Student: How does a small protein grip a site that mixes greasy side chains, charged groups and exposed loop backbone? Our target is phosphoribosylglycinamide formyltransferase from Gammaproteobacteria, and our binder is a 71-residue minibinder.

Target sequence: MANKISLAVLISGNGSNLQAIIDNIKNQKLKADIKIVISNNIDAPGLEKAKASNIKTTCINHKNFKSRELFDDEIIKEIEDQDVDLIVLAGFMRVLSSKFVNKYKRKIINIHPSLLPKYPGLNTHEKVIENNDIEHGVTVHLVEEGLDSGPIIGFAKLKIHENEDEESLKKRIHKLEHFIYPKIISEIQEKKIKIENKIYHEGNIYKHGKEFFI

Starting binder: MSKYVLNIGSYTGEFVFIEFMKSLDEEEKEIFKKAGISLDPDKINAEALDKLTDEQLNIIEDVVQKKFGDL

Folding the sequences together gives this model.
């Protein structure tokens, strides 16, 4: 039986992607063990979601530290105590330092609500509607030091409905996130995705990431 | 290379910082002005994060958390 993938999940807010990961573990679609959920915000509803599933939680408030380096050191310590395979950003709202990113090189993933490289910034749902795009989507990528978001692992897309408003589109994109994020973690666990010097999907390299279909 | 990567929920990267700084309301602009964080459009770039003090970065993150806390 394949070993579970060990996760640290970092949140600042609602934790809907955290809940999607938890649900996929409970439904046995994802063989993972969430070792710790870390939040910088004590009031993050995602902490309650983690506690409800008996997952270890910690809140590390930057205000308790004299420097950002000391704050980063505490986050690193909490992660290292758990010996995790992968760090999952699930609505984390902190500036990540070079020290943190380099220590966990090729181990940090994030999900962005656009078809990267399109709309690499904010308000992606509004932008796709304003530009009359016919497709929208989500991209899972590594978080690395540098100017860009990092290498793309995979993406999923949907067709925008005629005259669809931003609220409807945002909800459909959230459901797409809840599909692809646990799926990519599962494929890393199954060794279908290998994150080495390059990202391999069953031995193949996809320059712009692999498309995933619901 | 930038020393920092700004994360706002699912949004990450240099364009996230640039667009965040362009999206500030008047109250947020006043907070940043009082903190010595430049609002000059010509100085809003990825390298600007590298020049901020720890306190200025914490202020940015607090505004980000308040503005986007539901992402």

Tutor: It must cover the greasy surfaces while giving polar groups partners to replace the water they lose. All the structures and binding effects here are computed, with none measured in a laboratory. Each step edits the best binder so far, which we call the template.

Student: Start with N7W and G9I in the binder's opening loop. N7 rests on target L96, and G9 grazes target G91, F92, M93 and N110. Is this variant worse at binding than the template?

Tutor: Yes, it is predicted to be worse, and it has no reliable pose. Either larger side chain may crowd the loop.

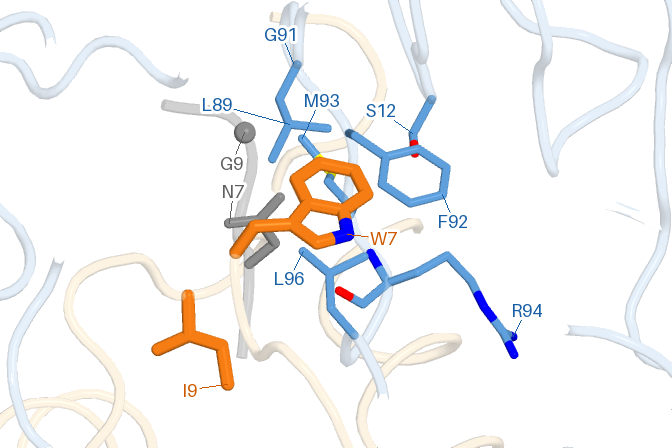
N7W and G9I laid onto the earlier pose near target F92, M93 and L96, with old side chains gray, new ones orange and target residues blue. The close-ups each come from a single predicted structure, whose polar contacts are dashed; some don't hold up in repeat predictions, and the text doesn't count them.

Student: Binder loop residue S10 touches target P113 and hydrogen-bonds through its backbone to N110. F68, in helix 4, lies against target M93. Following S10P and F68L, how does binding compare?

Tutor: It is predicted to be better, so this becomes the template. The P10 backbone bonds to target H112, and L68 meets target L122. Proline may stiffen the loop in a useful shape, though neither edit can claim the credit alone.

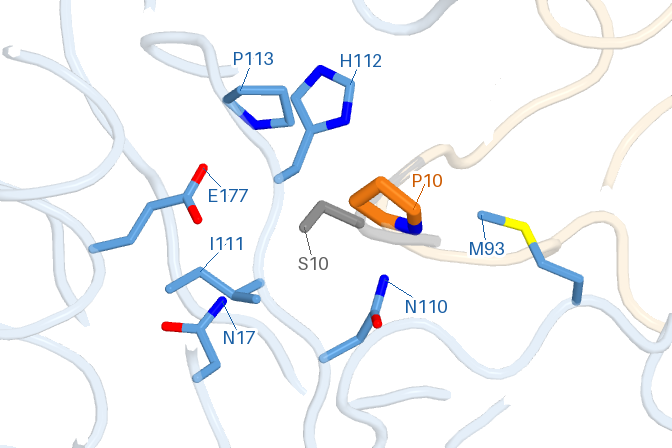
S10P near target N110, H112 and P113.

Student: Binder K3 bonds through its loop backbone to target S98, and F17 in helix 1 touches target V95. Would K3H with F17V make binding worse or better?

Tutor: Worse, the prediction says, with the binder's placement uncertain. Valine may be too short to fill the space that the ring occupies.

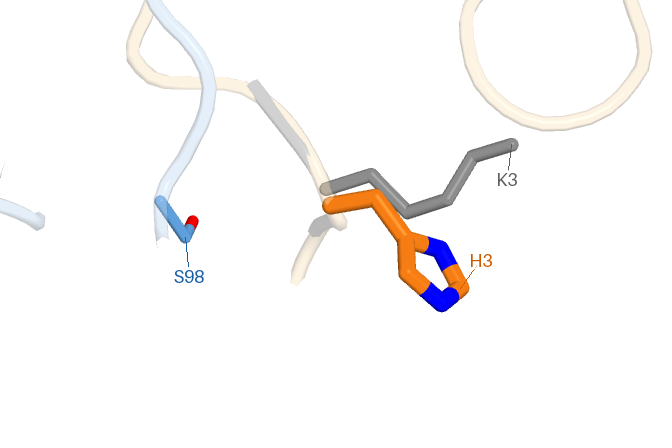
K3H beside target S98.

Student: V16 in helix 1 touches target L122. E61 in helix 4 forms salt bridges with target R68 and R94 and bonds to the V95 backbone. If built, would a V16L, E61Y variant beat the template?

Tutor: Probably not; it is expected to fall far short, without a dependable pose. Losing the negative charge beside those arginines is a plausible cause, although V16L may contribute.

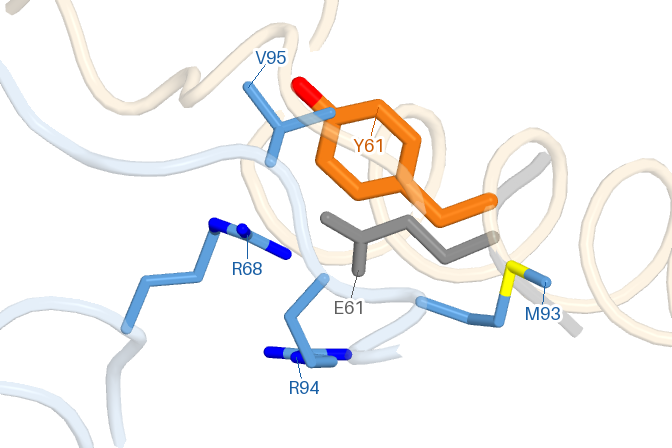
E61Y laid onto the earlier pose near target R68, R94 and V95.

Student: In the binder's loop, M1 brushes target E145, while Y11 sits against target P113 and L122. Is the M1Y, Y11V variant worse?

Tutor: Yes, its computed binding is worse, and no trustworthy placement emerges. Perhaps valine cannot cover the surface under the tyrosine ring.

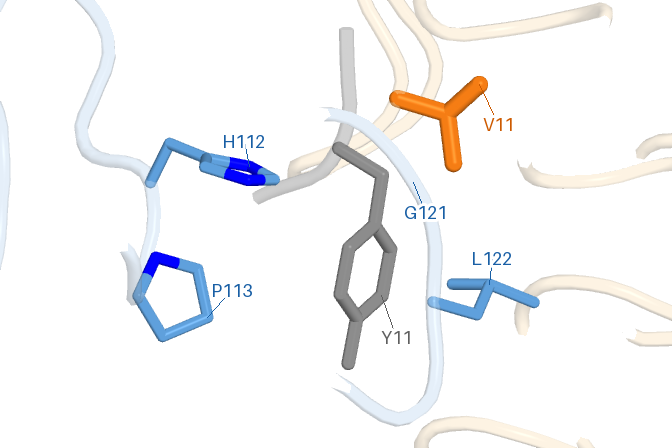
Y11V near target P113, G121 and L122.

Student: Binder N7 now hydrogen-bonds to target N110 and touches V143, and the binder's loop residue G13 skims target D148. How does binding compare after N7I and G13S?

Tutor: It is predicted to be worse, with contacts too uncertain to read. Isoleucine cannot make the amide's hydrogen bond, and serine may restrict a turn; either could matter.

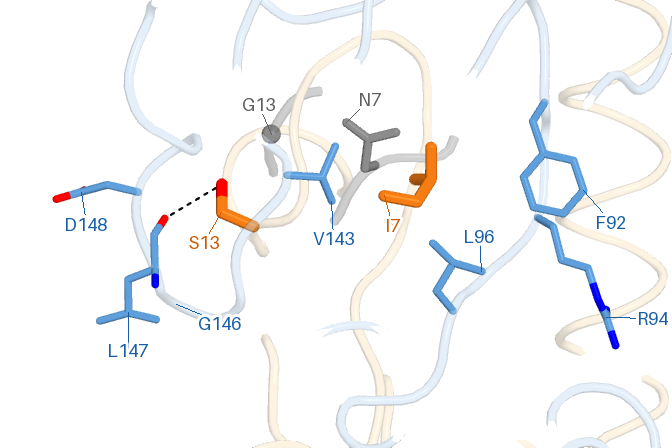
N7I and G13S near target L96, V143 and D148.

Student: Would Y11F with V64T help or hurt? Y11 leans on target P113 and L122, while V64 in helix 4 hardly reaches target M93.

Tutor: Predicted binding suffers. F11 touches target G121 and L122, T64 meets target M93, and binder E19 stops packing against L122. The tyrosine hydroxyl may matter, or polar threonine may suit the methionine poorly.

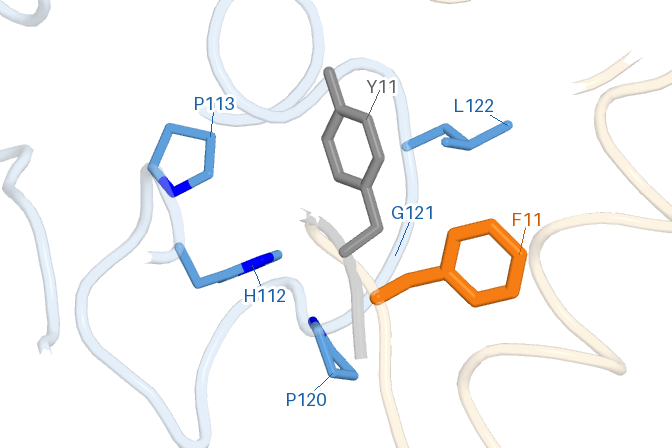
Y11F beside target P113, G121 and L122.

Student: K3 has its backbone bonded to target S98, and L57 in helix 4 lies along target R68. Would a binder carrying K3N and L57D beat the template?

Tutor: Probably not; it is modelled as far worse, with no settled pose. An acid near arginine sounds attractive, but leucine may supply nonpolar packing that aspartate cannot. K3N could share the blame.

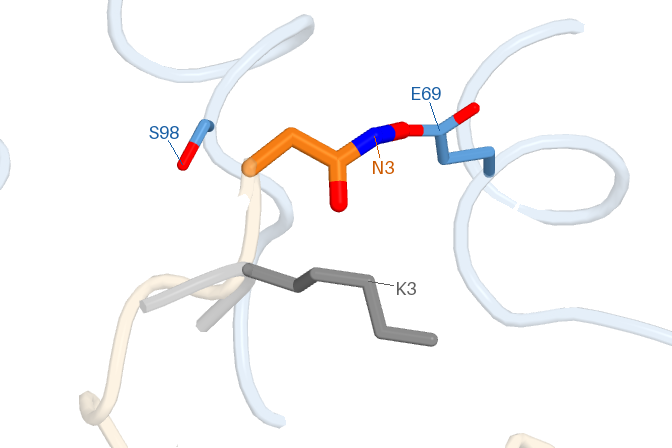
K3N near target E69 and S98.

Student: Take N7Y with Y11F. N7 contacts target N110 and V143, and Y11 contacts target P113 and L122. Is this variant worse?

Tutor: Yes, by prediction. Yet Y7 keeps a hydrogen bond to target N110 and nestles against L89 and L96, while F11 meets target H112, G121 and L122. These contacts do not explain the drop. Both Y11F variants lose binder E19's packing on target L122, which casts suspicion on that edit without isolating it.

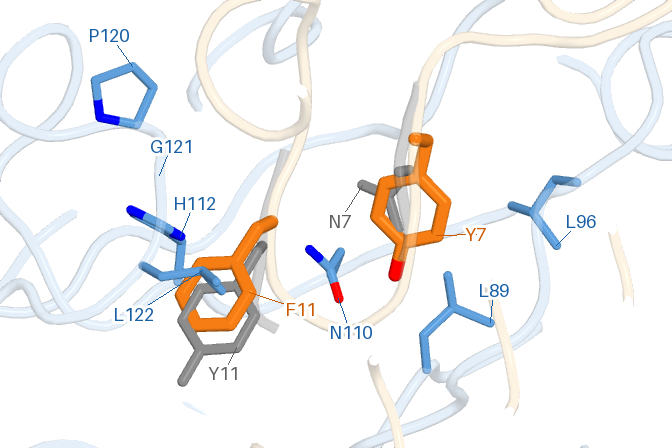
N7Y and Y11F among target L89, L96, N110 and L122.

Student: Binder loop residue L6 only grazes target D148. Following L6V, how does binding compare?

Tutor: It is predicted to be comparable, so the template stays. V6 makes no lasting target contact, suggesting that this side chain contributes little.

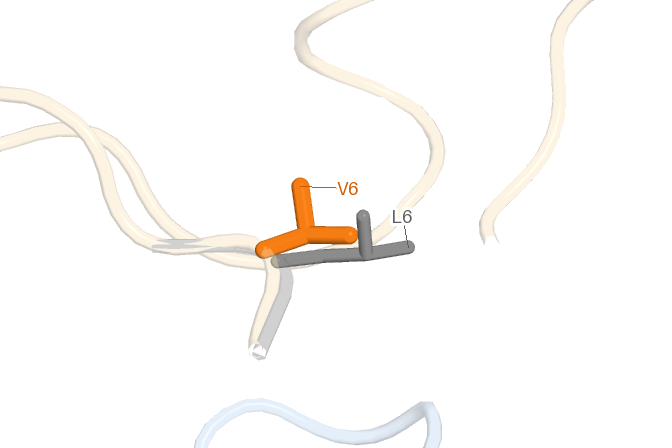
L6V, with no target residue close enough to draw.

Student: E61D keeps the charge that pairs with target R68 and R94, beside V95. Would it make binding worse or better?

Tutor: Worse, as computed. D61 retains the salt bridges and the bond to target V95's backbone, but no longer packs against V95. Binder loop contacts also shift, with N7 and G9 losing bonds to target N110 as P10 gains one. This lone edit suggests that reach matters as well as charge.

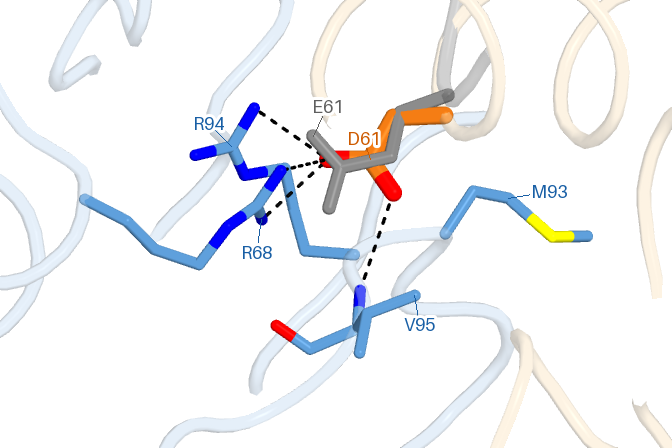
E61D near target R68, R94 and V95.

Student: Binder loop residue T12 shares a backbone bond with target P120 and touches H141 and S149. Q65 in helix 4 bonds to target S12's backbone and touches M93. Would T12W with Q65F beat the template?

Tutor: Probably not; it is expected to fall short, and its pose is unresolved. Tryptophan may be too bulky, and phenylalanine gives up glutamine's hydrogen bonding.

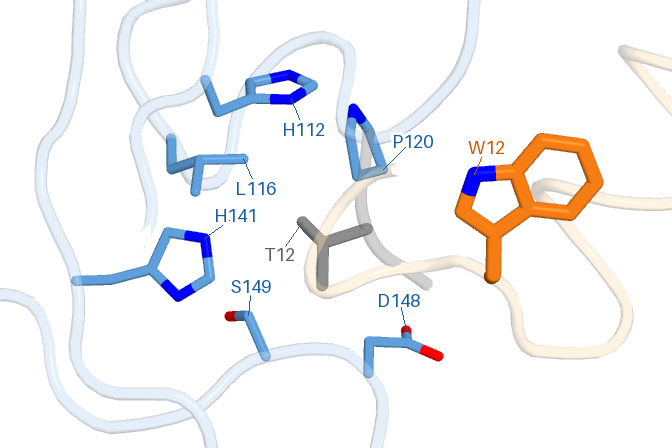
T12W laid onto the earlier pose near target P120, H141 and S149.

Student: At the binder's tail, L71 makes only glancing contact with target K170 and H174. Is L71E worse than the template?

Tutor: No, it is predicted to be far better, and becomes the template. E71 hydrogen-bonds to the backbone of target G13, N14 and S16 and to the S16 and N17 side chains, and packs against S16 and G91. Binder Q65 gains a bond to target N40. The hydrogen-bond donors around the tail probably welcome an acid, enough to outweigh the like charge of nearby target E177.

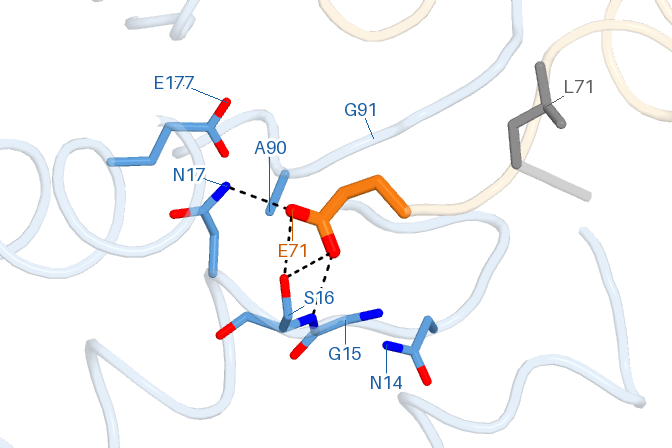
L71E near target N14, S16, N17 and E177, with the old binder laid onto the new pose.

Student: F15 in helix 1 skims target P120 and G121, and binder L68 touches target L122. How does binding compare following F15Q and L68F?

Tutor: Predicted binding is better, and both edits carry forward. Q15 rests on target P120, the restored F68 keeps target L122, and binder Y11 regains contact with target P113, lost in the previous step. Glutamine may suit a partly exposed spot, but the two effects cannot be separated.

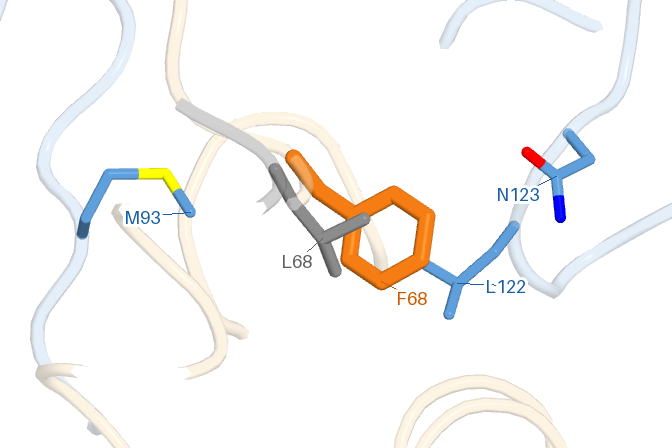
L68F near target M93, L122 and N123.

Student: D54 in helix 4 touches target R68 and bonds to its backbone, while E61 bridges target R68 and R94. Would D54G with E61I be worse or better?

Tutor: Far worse, according to the prediction. G54 scarcely reaches target K66, and I61 lies against target H62 and R94 without salt bridges. Nonpolar contact apparently cannot replace the acids, and glycine may also loosen the helix.

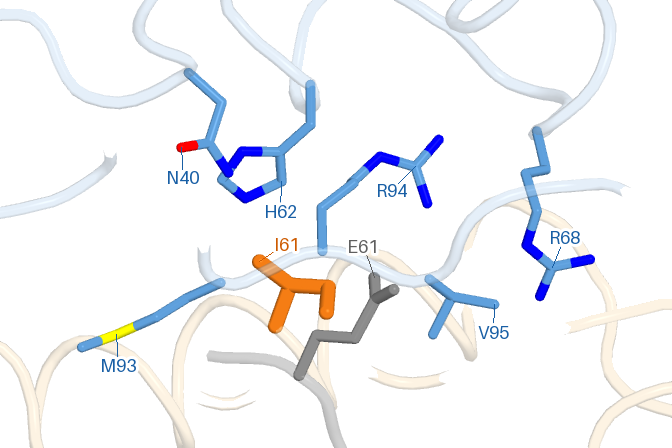
E61I near target H62, R68 and R94.

Student: Binder loop residue I8 covers target M93, R94 and V95, next to E61's salt bridges with R68 and R94. If built, would I8E with E61Q beat the template?

Tutor: Probably not; predicted binding is far worse, with no convincing pose. The likely costs are a charge placed on a greasy patch and another removed from beside the arginines.

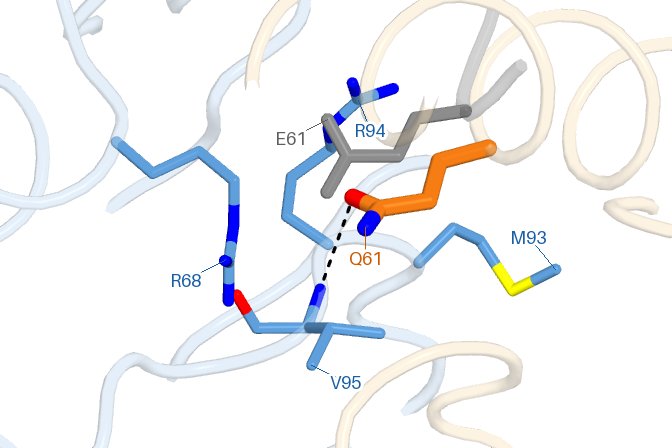
E61Q near target R68, R94 and V95.

Student: N58 in helix 4 hydrogen-bonds to target R68 and R94, and tail residue D70 bonds to target G15's backbone. Is the N58D, D70Q variant worse?

Tutor: Yes, it is computed to be far worse. D58 forms salt bridges with both arginines, but Q70 merely brushes target N14, and binder D62 loses its bond to target H62. Weaker tail anchoring, or crowding of acids on helix 4, may outweigh the new bridges.

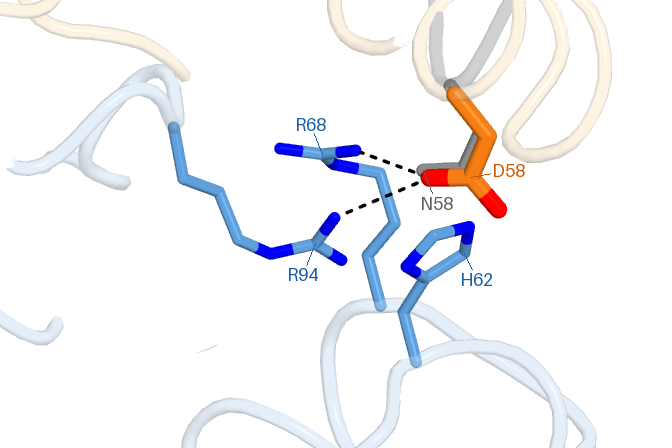
N58D near target H62, R68 and R94.

Student: Which design ranks best overall?

Tutor: The one carrying S10P, F15Q and L71E, with position 68 back at phenylalanine. It is predicted to bind far better than the start, and its interface is modelled with confidence.

Its sequence: MSKYVLNIGPYTGEQVFIEFMKSLDEEEKEIFKKAGISLDPDKINAEALDKLTDEQLNIIEDVVQKKFGDE

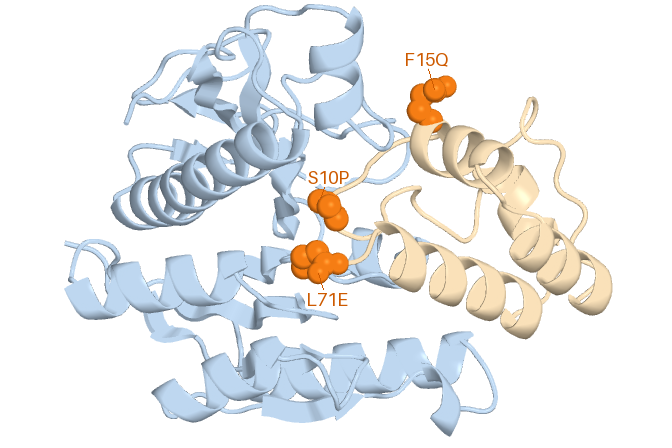
The final complex, with the target pale blue, the binder pale orange and side chains that differ from the start as orange spheres.

Student: So what does this target want from a binder?

Tutor: The predictions favor well-placed acids. The clearest cases are glutamate at binder position 71, facing the target loop around N14, and glutamate at 61, long enough to pair with target R68 and R94 while touching V95.

Paired edits give more tentative advice. They favor a binder loop with N7, G9, P10 and T12, nonpolar I8, F17 and L57 against the target's V95 and R68 region, and Y11 and Q15 along the target's P120 to L122 stretch. They also favor keeping binder D54, N58, Q65 and D70 for polar contacts, while position 6 on its own accepts leucine or valine.

The predictions argue against shortening or neutralizing E61, adding bulk at binder positions 7, 9 or 12, and putting acids where nonpolar side chains pack, even with an arginine nearby.